Side-chain replacements in a minibinder designed against CdiI

The target is CdiI from Pseudomonadaceae, an immunity protein of a contact-dependent growth inhibition system. The site addressed by the 91-residue minibinder combines aromatic and charged side chains on helices with largely acidic loops.

Target sequence, possibly a single domain of the protein: MKKIVSFKDLKCLSNYELWKSGWENKNEIDIFSYISYEIRPEDLLILGKLVFPDFILDRGAVILEMNYEAEKFNGWMARFEDDIQSVERFVNHTHIYDIFSGCSEDVEDEIFEQLAHMLSLSWRLILKEKFPDRDFSVLLSCSDQDYGPTITFFQK

Starting binder sequence: HSEERRRRQRNRKLLHDMTRYVNGKLEKLVLDNNPSKAELEEAAEEILADRGGFAEIIEAVGADDEEFEEMLEKARYKAQKFINAVSGDDD

Structure prediction before any mutation:
Amino acid sequence: MKKIVSFKDLKCLSNYELWKSGWENKNEIDIFSYISYEIRPEDLLILGKLVFPDFILDRGAVILEMNYEAEKFNGWMARFEDDIQSVERFVNHTHIYDIFSGCSEDVEDEIFEQLAHMLSLSWRLILKEKFPDRDFSVLLSCSDQDYGPTITFFQK
Amino acid sequence: HSEERRRRQRNRKLLHDMTRYVNGKLEKLVLDNNPSKAELEEAAEEILADRGGFAEIIEAVGADDEEFEEMLEKARYKAQKFINAVSGDDD
Repeated sequence: MKKIVSFKDLKCLSNYELWKSGWENKNEIDIFSYISYEIRPEDLLILGKLVFPDFILDRGAVILEMNYEAEKFNGWMARFEDDIQSVERFVNHTHIYDIFSGCSEDVEDEIFEQLAHMLSLSWRLILKEKFPDRDFSVLLSCSDQDYGPTITFFQK
Repeated sequence: HSEERRRRQRNRKLLHDMTRYVNGKLEKLVLDNNPSKAELEEAAEEILADRGGFAEIIEAVGADDEEFEEMLEKARYKAQKFINAVSGDDD
């Protein structure tokens, strides 16, 4: 028997570990126990809009709905002289920390990095599913000079 | 350890807020005026030199002068990345 890991083993889940440590039968407690007791099904559906995002198709460009504003998009198309790849690369650029800028908790950098890797994978998969005739590059950047991890995508 | 952790978290928020302020102003210039790369670089220098523009951010985060100056240099780097991106020089 061999376990096949779809998304890498999660690290630095300090809140989960603290929660788990409060159980008497912690050998029987796992991440699915946490989901069962702590996660509302509605929250999981809402998170699905981040993991499997919606897109706007405009003048050949595929743009994350959450980053799309029609008047700004017109400005970027003009700025980049209708170069779809450049517009996609610029407009789809997403800072992971900005998505969670309303979070009041002190979150370790390792959590944001893991989230970025998760979204990079999920966005690559959903782009292939929704646009099978197109070839996308999904770029993830993690560096100490950056404010935090960033993702973008564009048609090759 | 605890002090260093709080400093790191404060610096992350400081850089986030400063970057949004600077790059937000640059974005507006691009969309309103379609400036050249040189014009954007000049605007960025003016924005970054005006400490008064960051006053509310500094106060809200509780940053000291060393933290502000360190994050200002990182914000300068991020502003240049933004300018390169909108100017077609994204290397």

Initially, binder helix 1 runs from target E108 and D109, past Y97, D98 and Y147, to K72 and W76, while binder helix 4 meets target F90, D146 and Y147. All structures and binding effects described here, however plausible, are computed rather than measured. Each mutant is made from and compared with the parent, the best design up to that point, and replacements always refer to the binder.

I47L leaves predicted binding essentially unchanged. Neither isoleucine nor leucine at this helix 2 position keeps a contact with the target, so the exchange of similar hydrophobic side chains probably matters little to the interface. The starting design remains the parent.

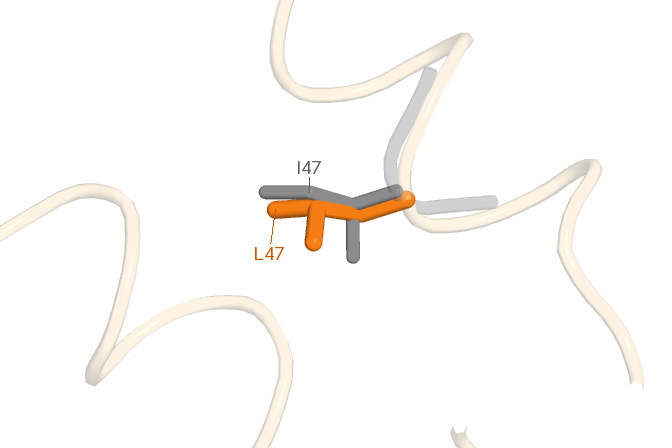
I47L, with the old side chain in gray and the new in orange; target residues, blue in the close-ups, are too distant to be drawn here. Throughout, dashed lines are the polar contacts of just the one model drawn; only those that persist from model to model count as bonds in the text.

K13D, in helix 1, is neither favored nor disfavored by the calculation. The lysine has no persistent partner on the target, whereas the aspartate forms a hydrogen bond to target Y97. The added bond brings no evident benefit, and K13 stays.

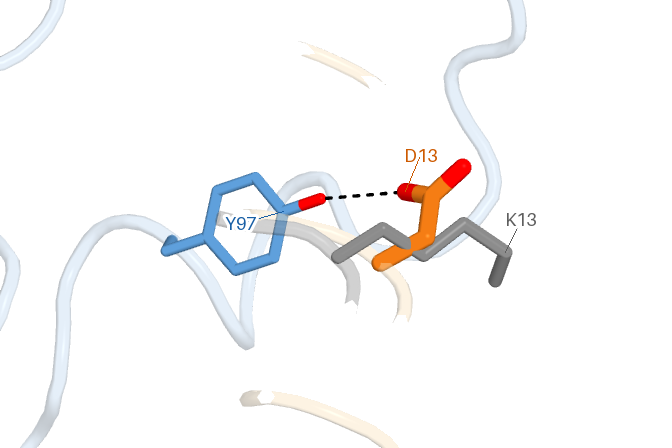
K13D beside target Y97.

With K13L, predicted affinity holds about level. The leucine only grazes target S101. Nearby, binder R5 and R12 lose their salt bridges to target E108 and D109, while binder R5 and R8 engage target D106 and binder Q9 bonds to the backbone of target S104. These shifts may offset one another, and the replacement is not kept.

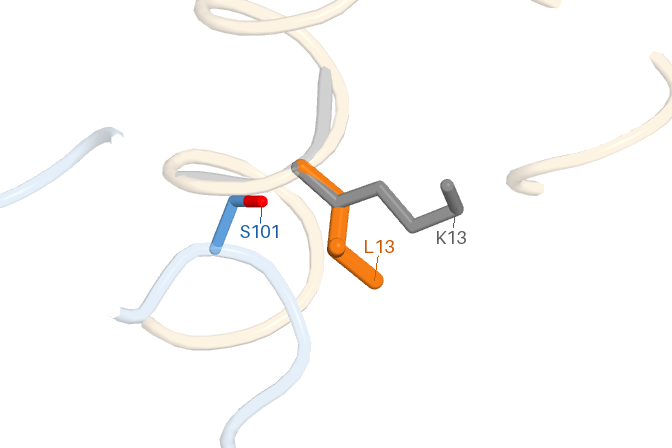
K13L near target S101, with the old binder superimposed on the new pose.

K13R makes no appreciable difference to predicted binding and is set aside. Arginine preserves the positive charge and, like lysine, finds no lasting target contact. Position 13 thus appears indifferent among the basic, acidic and hydrophobic residues tested.

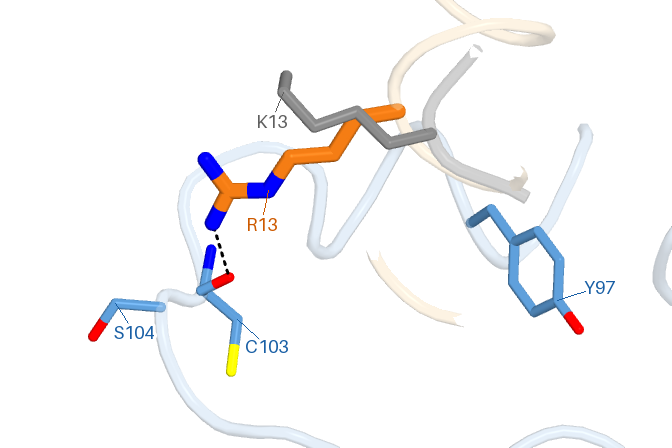
K13R with target Y97, C103 and S104.

Q9I is predicted to stabilize the complex. Glutamine at this helix 1 position only brushes target D106, whereas isoleucine rests against it. Along the same helix, binder K13 gains a salt bridge to target D106, and binder R5 and L15 pack against target E108 and D146, respectively. The branched side chain may help seat the helix against the acidic loops. This mutant becomes the parent.

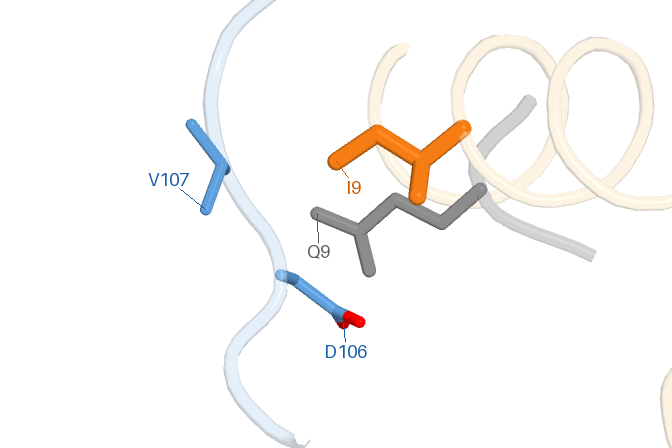
Q9I with target D106 and V107.

Predicted binding is about the same after I9R. Arginine still lies against target D106 and adds salt bridges to it and to target E108, but binder K13 and R8 lose their own bridges to those residues, and binder R5 loses its packing there. The new charge seems merely to take over its neighbors' partners. Packing against D106, common to isoleucine and arginine, may be what counts. I9 is retained.

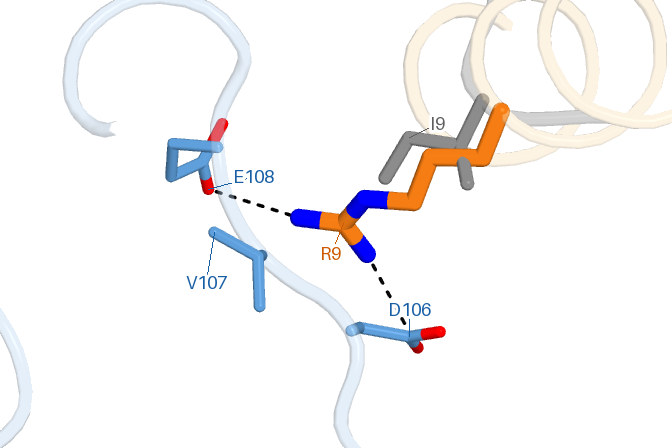
I9R with target D106, V107 and E108.

The calculation treats N34Q as roughly neutral. In the loop after binder helix 1, either amide makes a hydrogen bond to target R79. The longer glutamine also leans on that arginine, with no apparent advantage, so the parent keeps N34.

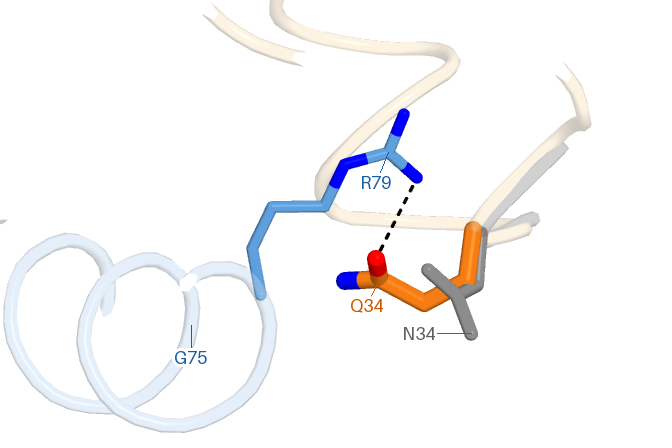
N34Q with target G75 and R79.

Predicted affinity falls sharply with E27V. The helix 1 glutamate forms a salt bridge with target K72 and lies against target W76. Valine keeps the tryptophan contact but cannot pair with the lysine, and the distant bridge from binder R8 to target E108 also disappears. Loss of the charge pair with K72 is the likeliest cause, suggesting that hydrophobic contact alone is insufficient here. E27 stays.

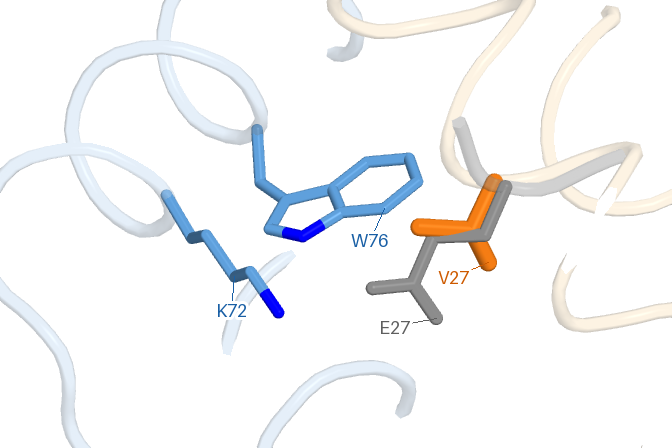
E27V with target K72 and W76.

R5Q has little effect on predicted binding and is not carried forward. Near the start of helix 1, the arginine both packs against and forms a salt bridge with target E108, which glutamine scarcely reaches. Binder R8 loses its bridge to E108 as well. Charge pairs at this end of the interface appear dispensable, perhaps because water readily substitutes for them.

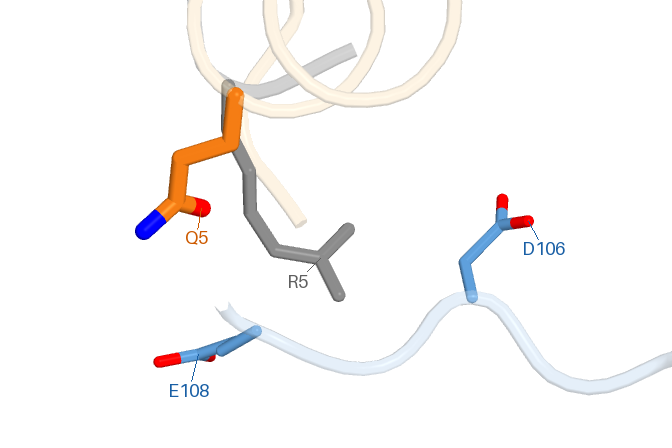
R5Q with target D106 and E108.

K78Q is favored by the calculation. In the parent, this helix 4 lysine forms a salt bridge with target D144 and contacts target Y147. Glutamine keeps the tyrosine contact and makes a hydrogen bond to D144, while binder K81 takes up a salt bridge to the same aspartate. A neutral amide may fit this loop better, since it bonds without concentrating positive charge beside K81. The parent is now Q9I+K78Q.

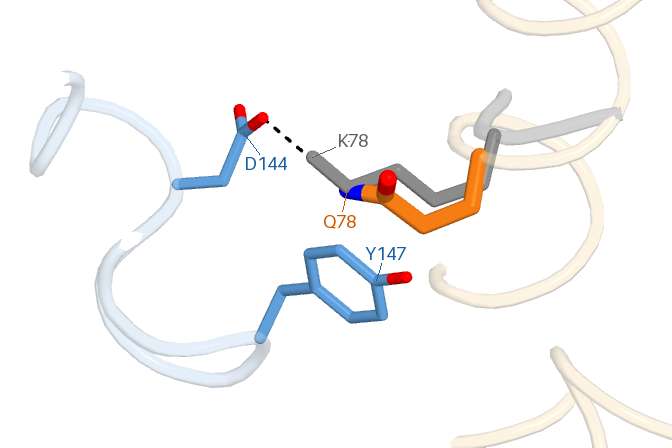
K78Q with target D144 and Y147.

A85D is predicted neither to stabilize nor to destabilize the complex appreciably. Both side chains sit against target F90 from helix 4, although the mutant loses the bridge between binder K81 and target D144. A carboxylate beside a phenyl ring might be expected to carry a cost, and the contacts do not explain the tolerance. A85 is kept.

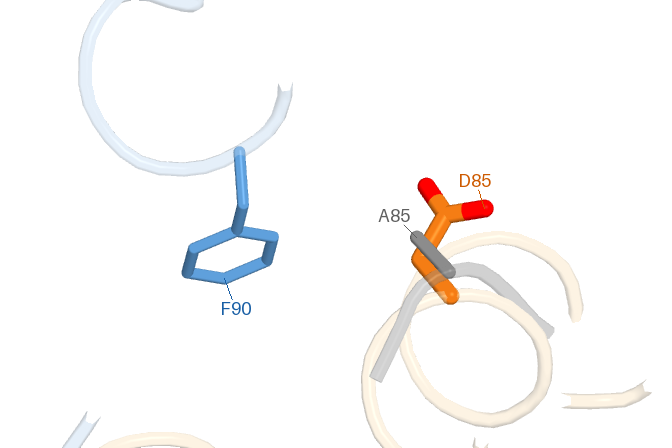
A85D beside target F90.

Predicted binding is reduced by L31F. Late in helix 1, leucine nestles against target K72, G75 and W76, and phenylalanine meets the same residues. Farther away, binder R5 rearranges its contacts, binder R12 loses target F112, and binder H16 gains target S101. The larger, rigid ring may fit less well over the glycine and shift the helix. The parent keeps L31.

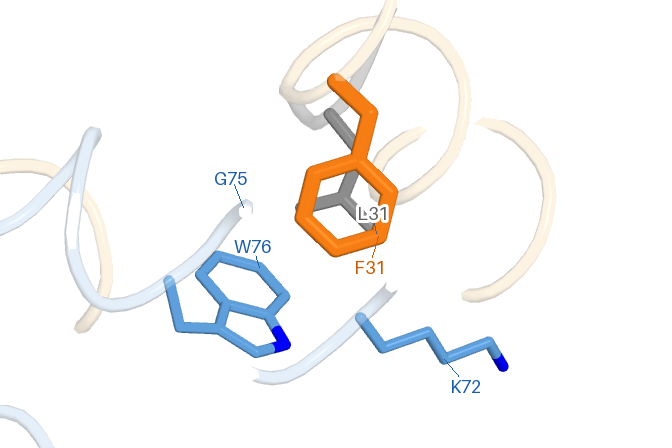
L31F with target K72, G75 and W76.

For F82W, predicted affinity stays close to that of the parent. The helix 4 phenylalanine contacts target F90, and tryptophan extends that contact to target W76, while binder K81 comes to rest against target D144. The smaller ring apparently suffices, and F82 remains.

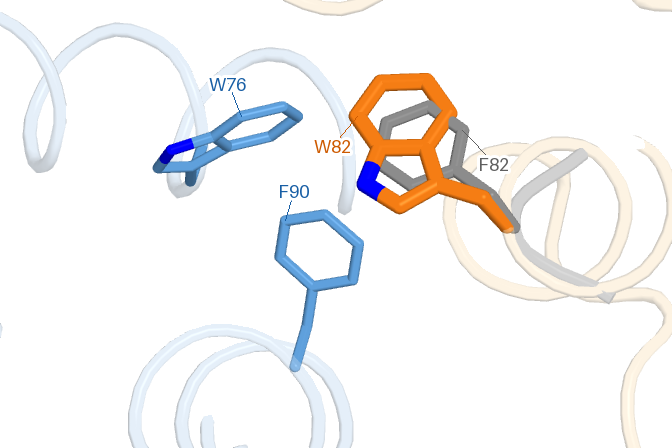
F82W with target W76 and F90.

Predicted affinity rises with H16R. The helix 1 histidine lies against target Y97 and makes a hydrogen bond to target D98. Arginine forms a salt bridge with D98 and spans both Y97 and target Y147, so its length and charge plausibly suit this acidic, aromatic patch. Binder R12 also gains contact with Y147. In helix 4, binder K74 and Q78 gain hydrogen bonds to the backbone of target D144 and Q145, respectively, while Q78 leaves Y147 and binder K74 and K81 lose their salt bridges to that loop. H16R is added to the parent.

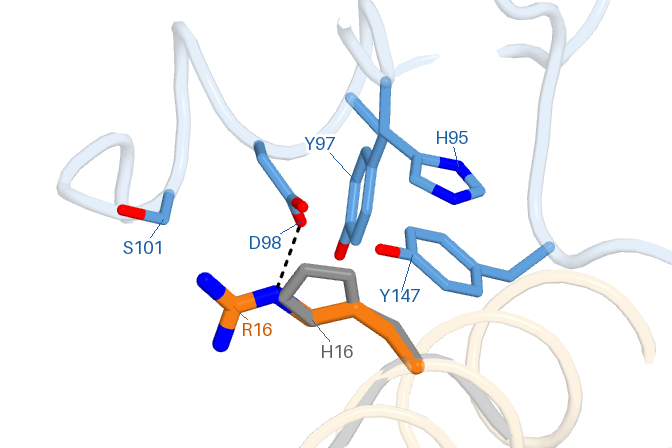
H16R with target H95, Y97, D98, S101 and Y147.

R8P leaves predicted binding much as it was. The arginine has only marginal contact with target E108, and proline has no stable partner. Binder R5 loses its bond to the target D106 backbone and its packing against E108, while binder R16 gains a hydrogen bond to target S101. Proline usually disrupts helices, but may be tolerated this early in helix 1. It is not adopted.

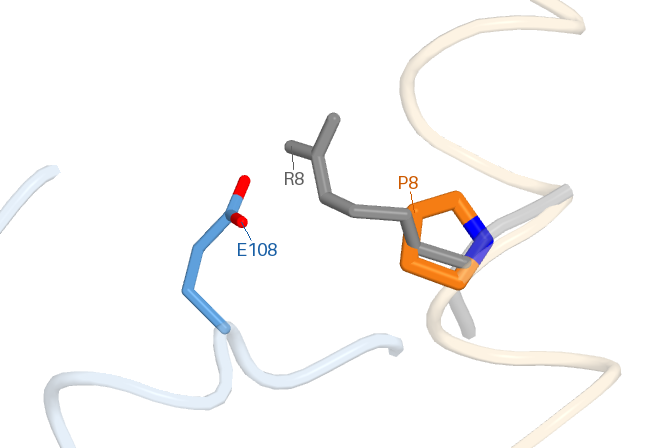
R8P near target E108.

L31W is predicted to destabilize the complex, and L31 is retained. Tryptophan contacts target K72, G75 and W76 just as leucine does, so the contacts alone do not account for the result. Together with L31F, it suggests that this surface accommodates an aliphatic side chain better than a bulky aromatic one.

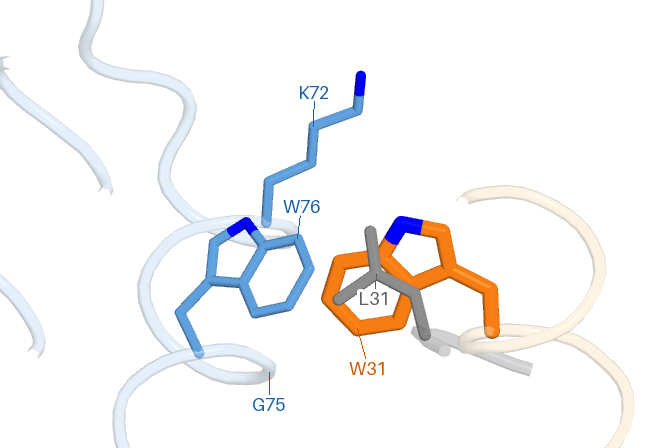
L31W with target K72, G75 and W76.

The best design overall is Q9I+H16R+K78Q, with a confidently modelled interface and predicted binding greatly improved over the start.

Its sequence is: HSEERRRRIRNRKLLRDMTRYVNGKLEKLVLDNNPSKAELEEAAEEILADRGGFAEIIEAVGADDEEFEEMLEKARYQAQKFINAVSGDDD

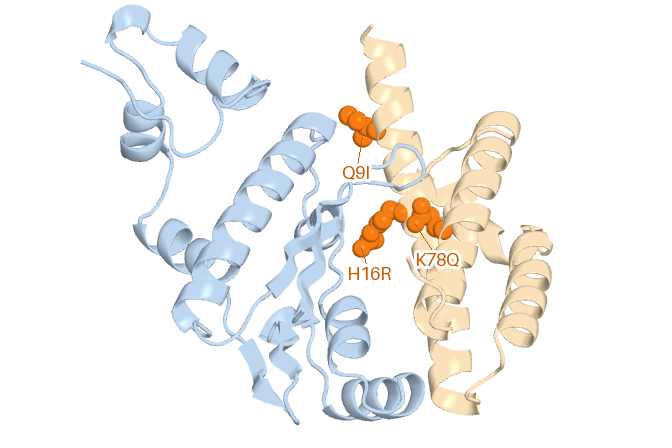
The final complex, with the target in pale blue, the binder in pale orange and the side chains that differ from the start as orange spheres.

The predictions favor a binder whose helix 1 matches each part of the CdiI site in turn. Position 9 does best with a side chain that packs against target D106, either isoleucine or arginine. Position 16 favors arginine, which pairs with target D98 and lies against target Y97 and Y147 alongside binder R12. Farther along, glutamate at 27 pairs with target K72, and leucine at 31 covers target G75 and W76. On helix 4, glutamine is preferred to lysine at 78, facing the target loop from D144 to Y147, and either phenylalanine or tryptophan at 82 serves against target F90. Binder R12, L15, V30 and V86 also line the modelled interface, though their preferences are untested.

The calculations argue most strongly against trading the acid at 27 for a small hydrophobic residue, and also against aromatic bulk at 31. They show little preference among the residues tried at binder positions 5, 8, 13, 34, 47 and 85, and an extra hydrogen bond or salt bridge does not by itself raise predicted affinity.